The target is a sigma-70 family RNA polymerase sigma factor from Actinomycetota, possibly a single domain of that protein.

Target sequence: MENVSGEAGAAVDAAAVARVAGGDAVALRELYDRYGKVIYSFAYRLTHDATLSEECVQDVFVALWRRAADFDPTRARLTTWLFVVARNRAIELGRQKARRPELREALEPVGSEPDPAELVAVADESQRMAEAMAELPEEQLVVLRLSYFDGLSHSEIAEVIGIPLGTVKGRMRLALERLRSLSDTYDLRAG

Starting binder sequence: MTWRSIKEALLAKIRPYLEIVAKTGGFNMTPEERDKAEDGQDLIDILAEVEGEDPDDILVEVLA

The predicted pose of the binder on its target:
Amino acid sequence: MENVSGEAGAAVDAAAVARVAGGDAVALRELYDRYGKVIYSFAYRLTHDATLSEECVQDVFVALWRRAADFDPTRARLTTWLFVVARNRAIELGRQKARRPELREALEPVGSEPDPAELVAVADESQRMAEAMAELPEEQLVVLRLSYFDGLSHSEIAEVIGIPLGTVKGRMRLALERLRSLSDTYDLRAG
Amino acid sequence: MTWRSIKEALLAKIRPYLEIVAKTGGFNMTPEERDKAEDGQDLIDILAEVEGEDPDDILVEVLA
């Protein structure tokens, strides 16, 4: 019941943003109810301060109220816009706090220490990763290389190779799944 | 090359999309900006599927 599916949620978000652009404060409240807690949690990870995080959430939704007419839901997800605006605001608020002499940093990362065994494991994963890349089907390897070494977007790759965009994305996903699976094996062993 | 380094490279390719969205709200994008934004969104979706995560969690990771 409280699950908002991706496509249905995006359509609801788009309709709500259009209503906000028309001056409908009820729509703004609906979006605040849907996203306010998630934005707060994100802001808190950046500010580590409840008061600043509350201010960030307020500033995000004020920005949404002011800029809803400038938002095109067919070109960007609302959540992407909300998180980016929240990040920019949280950084600004944190800069204002950091002007004070006191600096609050985590005292020490917990859990990880680099040692020779970890360096050997990383070198071994790198060798196996290279072997896995060499064993990828040629079509997957081509897409991966065009993306990483030539910097092409997926649509540019589709045009250059002459294949559908969905096929480029599918090949990229399959290549990355294989490489990720190898990393999972080493993480478990190292743990 | 490790998965962590591959993931970091992919997250870096997402950054232009985030900057375009912040700048434009998705409105009045040039053809080049639109292509970069679509590429970034595709990479977010692919990473989310590969990692078994929500796309919004990938966004938080990139932005945090």

Every structure and every effect reported here comes from computational prediction rather than measurement.

The first mutant combines W3V, K23D and F27H, which together are predicted to be unfavorable to binding. Trp3, in the binder's first helix, lies against the target's Leu176, Leu179, Arg180 and Ser183 and makes a backbone hydrogen bond to Glu125. The smaller valine keeps only Leu179 and Arg180. Binder Asp23 gains a backbone hydrogen bond to the target's Arg67, but in the following loop His27 only grazes the target's Asp70, on which phenylalanine rested. Lost packing is a plausible cause, though no one substitution can be blamed. The starting design remains the current lead.

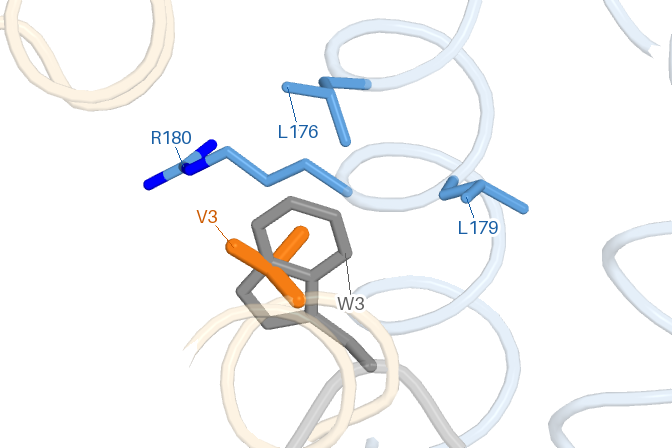
W3V near target Leu176, Leu179 and Arg180, with the old binder laid onto the new pose, the old side chain gray, the new one orange and target residues blue. Each close-up shows one of several predicted models, with close polar atoms joined by dashes; a bond that most other predictions lack is treated as absent in the text.

Within the binder, L10I, I46W and E51Y together sharply decrease the predicted affinity. The binder shifts on the target, and its position 10 moves from the target's Leu176 to Tyr148. In the second helix, the bulky Trp46 meets the target's Leu176 instead of Met172 and Arg173, while Tyr51 cannot reproduce the glutamate's salt bridge to target Arg180. Several neighboring contacts change at once, so we cannot say which moves the binder.

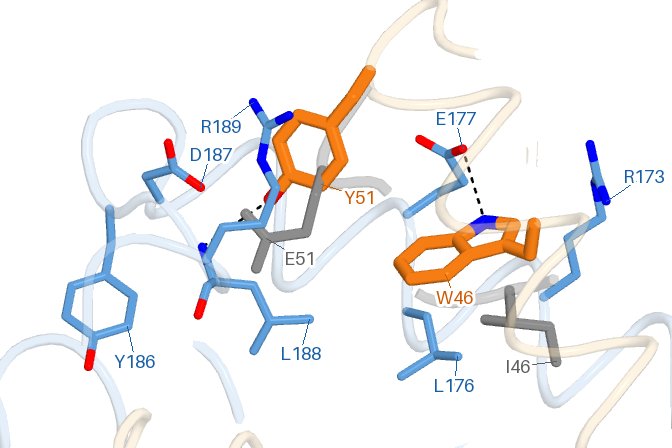
I46W and E51Y, shown with target residues including Arg173, Leu176, Glu177 and Asp187.

If L10D, L18N and L59R are engineered into the current lead, the target is expected to find it a much looser partner. No reliable bound arrangement emerges, so we can reason only from the old contacts. Binder Leu10 rests on the target's Leu176, Leu18 lightly touches Thr80 and Val84, and Leu59, in the third helix, sits against Thr80 and Phe83. Polar or charged groups probably suit these largely nonpolar surfaces poorly, and may also weaken the binder's own fold.

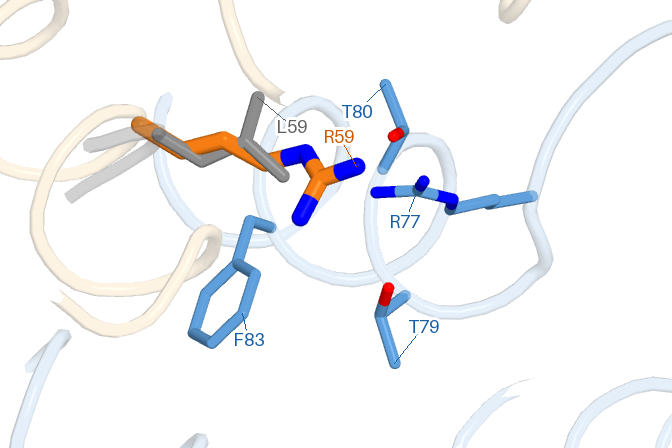
L59R laid onto the earlier design's pose, beside target Arg77, Thr79, Thr80 and Phe83.

It seems that G25M, placed alone in the current lead, is highly unfavorable to predicted binding. Gly25 sits in the loop after the binder's first helix, where its backbone hydrogen bonds to the backbone of the target's Asp72. With methionine, the complex can no longer be modelled with confidence. Glycine fits tight spaces and adopts backbone angles that other residues resist, and either property could matter here.

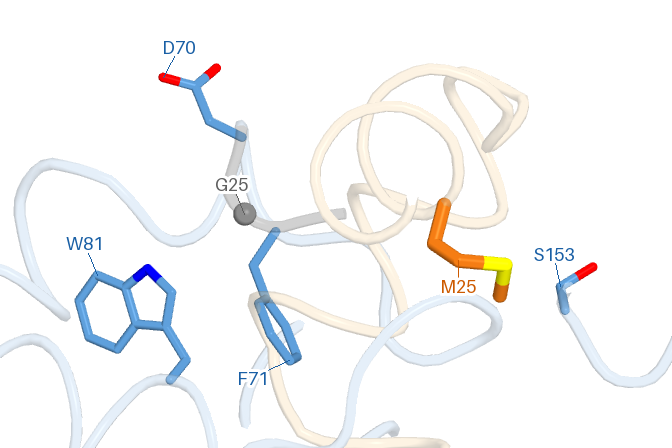
G25M laid onto the earlier design's pose, with target Asp70, Phe71, Trp81 and Ser153.

Introducing Y17H, D35N and I46Y greatly lowers the computed affinity. Again there is no dependable pose to inspect. In the current lead, binder Tyr17 has no consistent target contact and Asp35 only brushes the target's Ser155, whereas Ile46 nestles against the target's Met172 and Arg173. Position 46 is the natural suspect, since both mutants with a large ring there fare badly, but neither tests it alone.

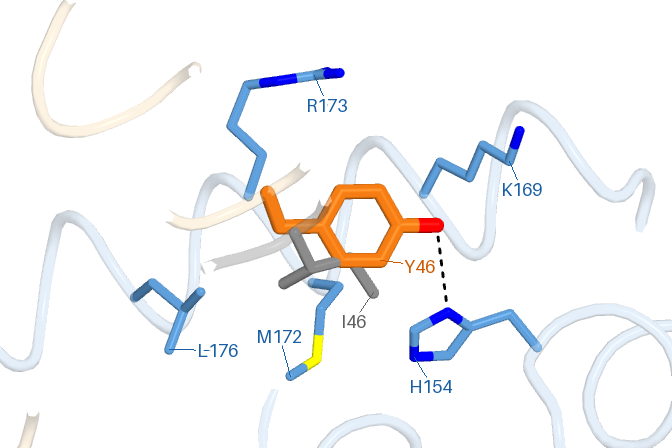
I46Y among target His154, Lys169, Met172, Arg173 and Leu176.

With A37Y, Q41E and A64L, the binder is predicted to be a tighter partner for the target. All three positions previously offered little contact. In the binder's second helix, Tyr37 now lies on the target's Ala76 and hydrogen bonds to the backbone of Arg77. One turn along, Glu41 forms a salt bridge with that same arginine and a hydrogen bond to target Thr80. At the binder's C-terminus, Leu64 reaches the target's Phe42, Arg45 and Leu46, which alanine scarcely touched.

Notice that each new side chain matches its surroundings: an acid beside a base, and added nonpolar surface beside hydrophobic residues. The credit belongs to the set, and all three substitutions carry forward in the new current lead.

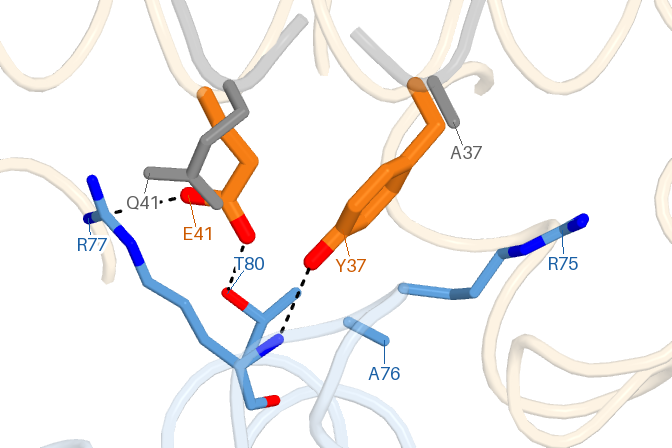
Q41E and A37Y beside target Arg75, Ala76, Arg77 and Thr80.

Placed in this lead, L10T, E19L and Y37Q appear strongly unfavorable to modelled binding. The pose shifts, and none of the three new residues holds a steady contact. The binder gives up Leu10's packing on the target's Leu176, Glu19's contact with Val84 and salt bridge to Arg87, and Tyr37's hold on Ala76 and Arg77. Losing several separate footholds together may explain the displacement.

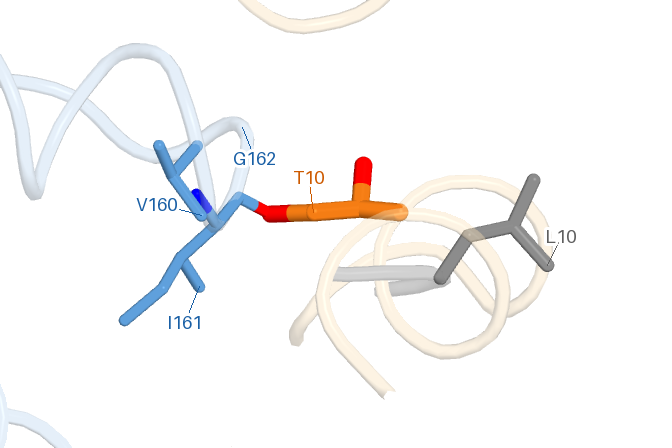
L10T with the old binder laid onto the new pose, near target Val160, Ile161 and Gly162.

Within the binder, W3Y on its own increases the predicted affinity. Tyrosine retains tryptophan's packing on the target's Leu176, Leu179 and Arg180, but not on Ser183. Nearby, binder Leu10 trades the target's Leu176 for Met172, and binder Glu51 loses its salt bridge to Arg180. These contacts do not obviously explain a gain, although the smaller ring may let the first helix settle more comfortably. This mutant becomes the current lead.

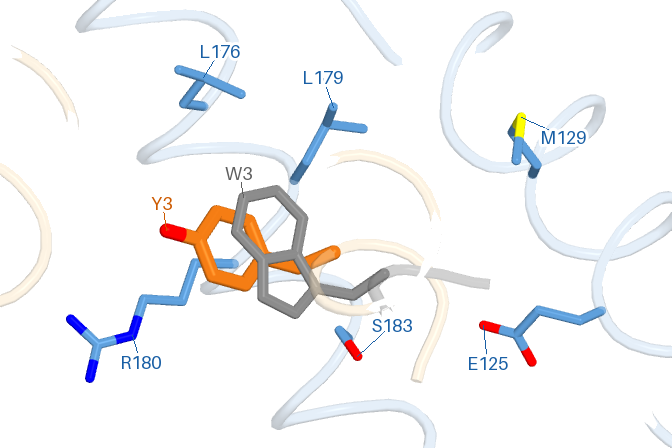
W3Y with target Glu125, Met129, Leu176, Leu179, Arg180 and Ser183.

If Y3W, R34Q and L64A are built into the current lead, we expect a looser partner for the target. Two of these undo earlier substitutions. Trp3 regains the target's Ser183, but binder Leu10 leaves Tyr148 and Met172 for Leu176, and Ala64 loses most of the contact with the target's Phe42, Arg45 and Leu46. Binder Gln34 looks chemically sensible, replacing a positive charge beside the target's Arg75 with an added hydrogen bond to it. Any benefit it brings is hidden by the accompanying reversions.

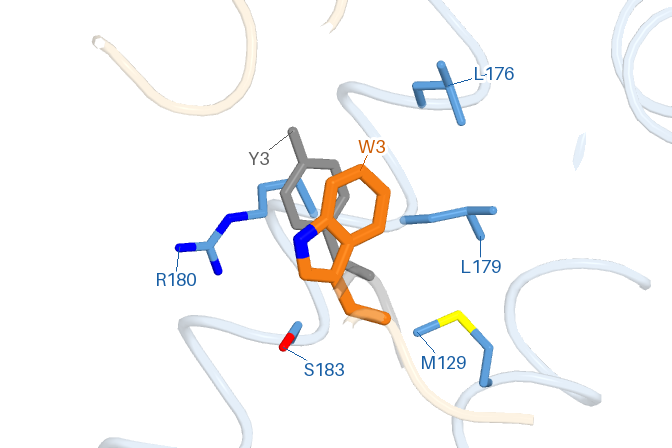
Y3W with target Met129, Leu176, Leu179, Arg180 and Ser183.

The combination of I46F, E51Q and L64K seems very unfavorable to computed binding. Binder Ile46 spans the target's Lys169, Met172 and Arg173, whereas phenylalanine keeps only Lys169. Gln51 all but leaves the target's Arg180. Lys64 gives up leucine's packing and brings a positive charge close to the target's Arg45, which probably repels it. Binder Tyr3 also loses the target's Leu176, so the disturbance extends beyond the substituted positions.

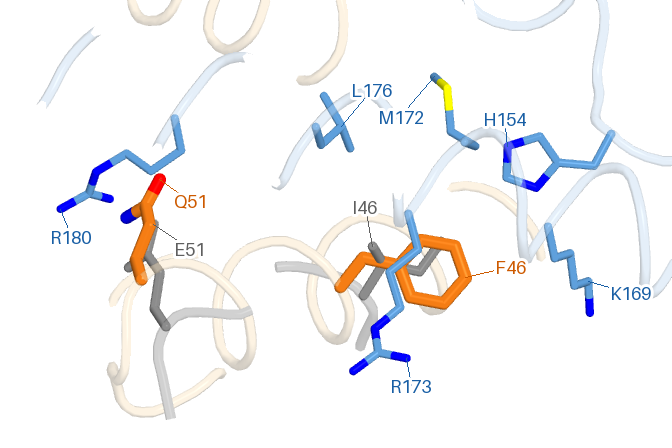
I46F and E51Q with target His154, Lys169, Met172, Arg173, Leu176 and Arg180.

Introduced into the current lead, G25M decreases the predicted affinity severely, as it did in the starting design. Binder Gly25 still pairs with the backbone of the target's Asp72, and methionine again leaves no trustworthy pose. The contacts gained elsewhere apparently cannot compensate for disturbing this loop.

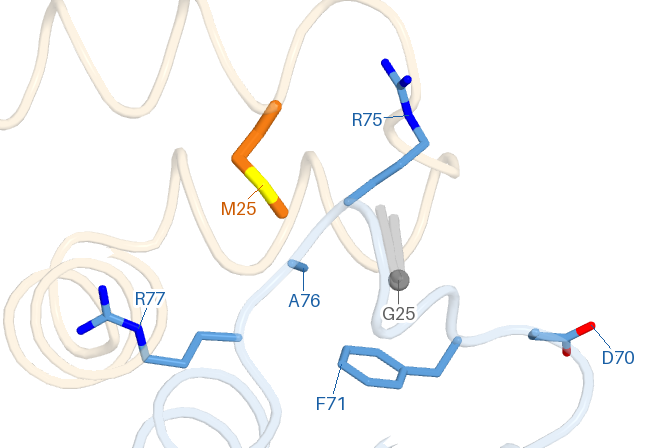
G25M laid onto the earlier design's pose, with target Asp70, Phe71, Arg75, Ala76 and Arg77.

Given Y3G, K23I and L64V, the binder is predicted to be a looser partner. Glycine removes position 3's packing on the target's Leu176, Leu179 and Arg180, and binder Leu10 loses the target's Met172. Ile23, like the lysine before it, hardly meets the target's Arg67. Val64 retains the target's Phe42 and Arg45 but falls short of Leu46. Reduced packing at both ends of the binder is the likely explanation.

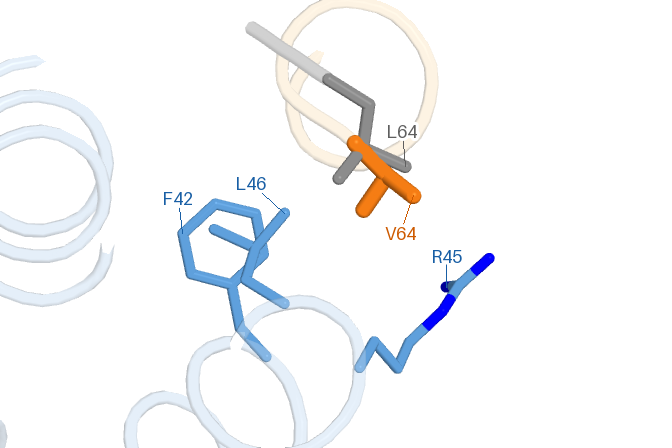
L64V against target Phe42, Arg45 and Leu46.

Together, L10A, Y37N and I46L appear markedly unfavorable to predicted binding. Binder Ala10 no longer reaches the target's Tyr148 or Met172. Asn37 hydrogen bonds to the backbone of the target's Arg75 but abandons Ala76 and Arg77. Leu46 keeps the target's Met172 and Arg173 while exchanging Lys169 for Leu176, and elsewhere binder Glu19 loses its salt bridge to target Arg87. The smaller side chains at 10 and 37 could account for the decline, so we cannot conclude that leucine at 46 is itself harmful.

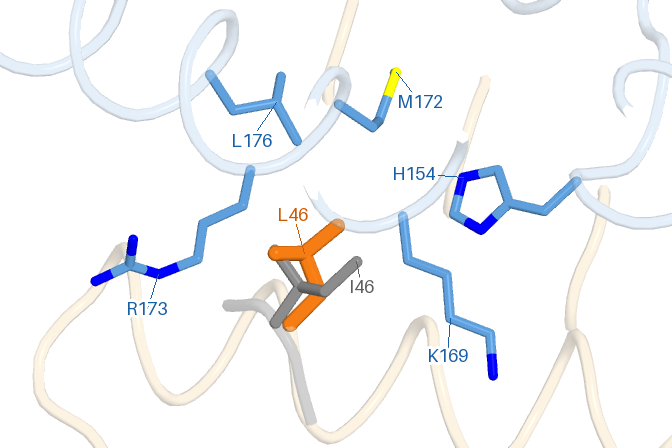
I46L among target His154, Lys169, Met172, Arg173 and Leu176.

Within the binder, K13E, D42S and E51Q cause a large drop in computed affinity, and no convincing complex remains. In the current lead, Lys13 hydrogen bonds to the target's Ser147, including its backbone, Asp42 forms a salt bridge with target Lys169, and Glu51 rests on target Arg180. Glutamate cannot donate hydrogen bonds as lysine does, and serine has no charge to pair with Lys169. Both are reasonable, though unseparated, explanations.

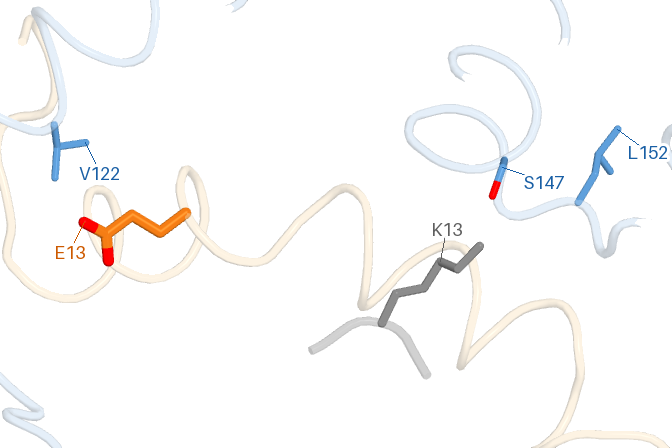
K13E laid onto the earlier design's pose, near target Val122, Ser147 and Leu152.

If Y3H alone is engineered into the current lead, the target is expected to find it a looser partner. Histidine keeps the target's Leu179 and Arg180 but loses Leu176, and binder Leu10 loses the target's Met172. Binder Glu51 recovers its salt bridge to Arg180 and Lys13 gains contact with target Tyr148, without rescuing the mutant. We can infer that position 3 prefers a ring larger and less polar than histidine's, though tryptophan shows that size helps only up to a point.

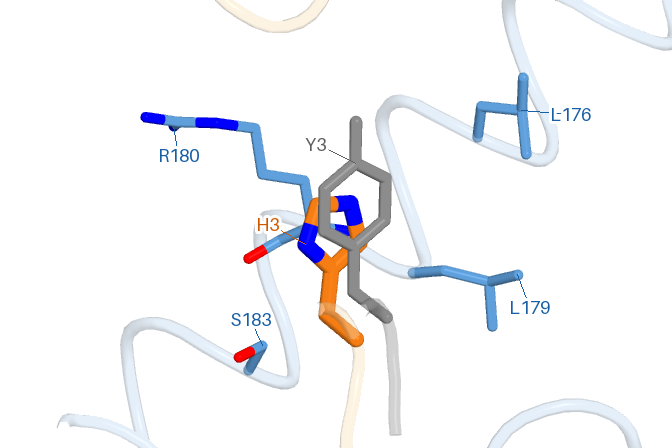
Y3H with target Leu176, Leu179, Arg180 and Ser183.

The best design overall therefore carries W3Y, A37Y, Q41E and A64L. Its interface is modelled with confidence, and it is predicted to bind far better than the starting design.

Final binder sequence: MTYRSIKEALLAKIRPYLEIVAKTGGFNMTPEERDKYEDGEDLIDILAEVEGEDPDDILVEVLL

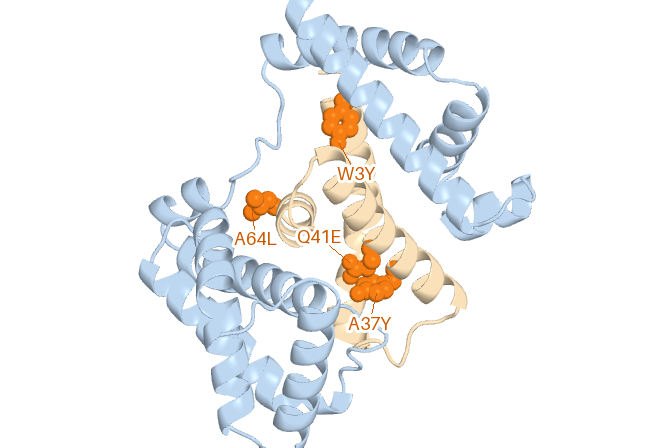
The whole final complex, with the target pale blue, the binder pale orange and side chains that differ from the start as orange spheres.

For this target, the predictions favor hydrophobic packing on two surfaces. On one, binder Tyr3 covers the target's Leu176, Leu179 and Arg180, Leu10 meets Tyr148 and Met172, and Ile46 spans Lys169, Met172 and Arg173. On the other, binder Leu59, Val60 and Leu63 gather around the target's Phe83, while Leu64 extends to Phe42, Arg45 and Leu46.

Around this packing, the favored design sets acids against the target's basic residues: binder Glu19 with Arg87, Glu41 and Asp45 with Arg77, Asp42 with Lys169, and Glu49 with Arg173. Binder Lys13, Gly25 and Tyr37 add hydrogen bonds to the target's backbone.

The most direct evidence supports tyrosine over tryptophan or histidine at binder position 3, and glycine over methionine at 25. Less certainly, because these were tried only in combination, the predictions disfavor small or polar residues at 10, aromatic rings at 46, smaller side chains at 37 and 64, a positive charge at 59 or 64, and removal of the existing charges at 13, 19, 42 and 51.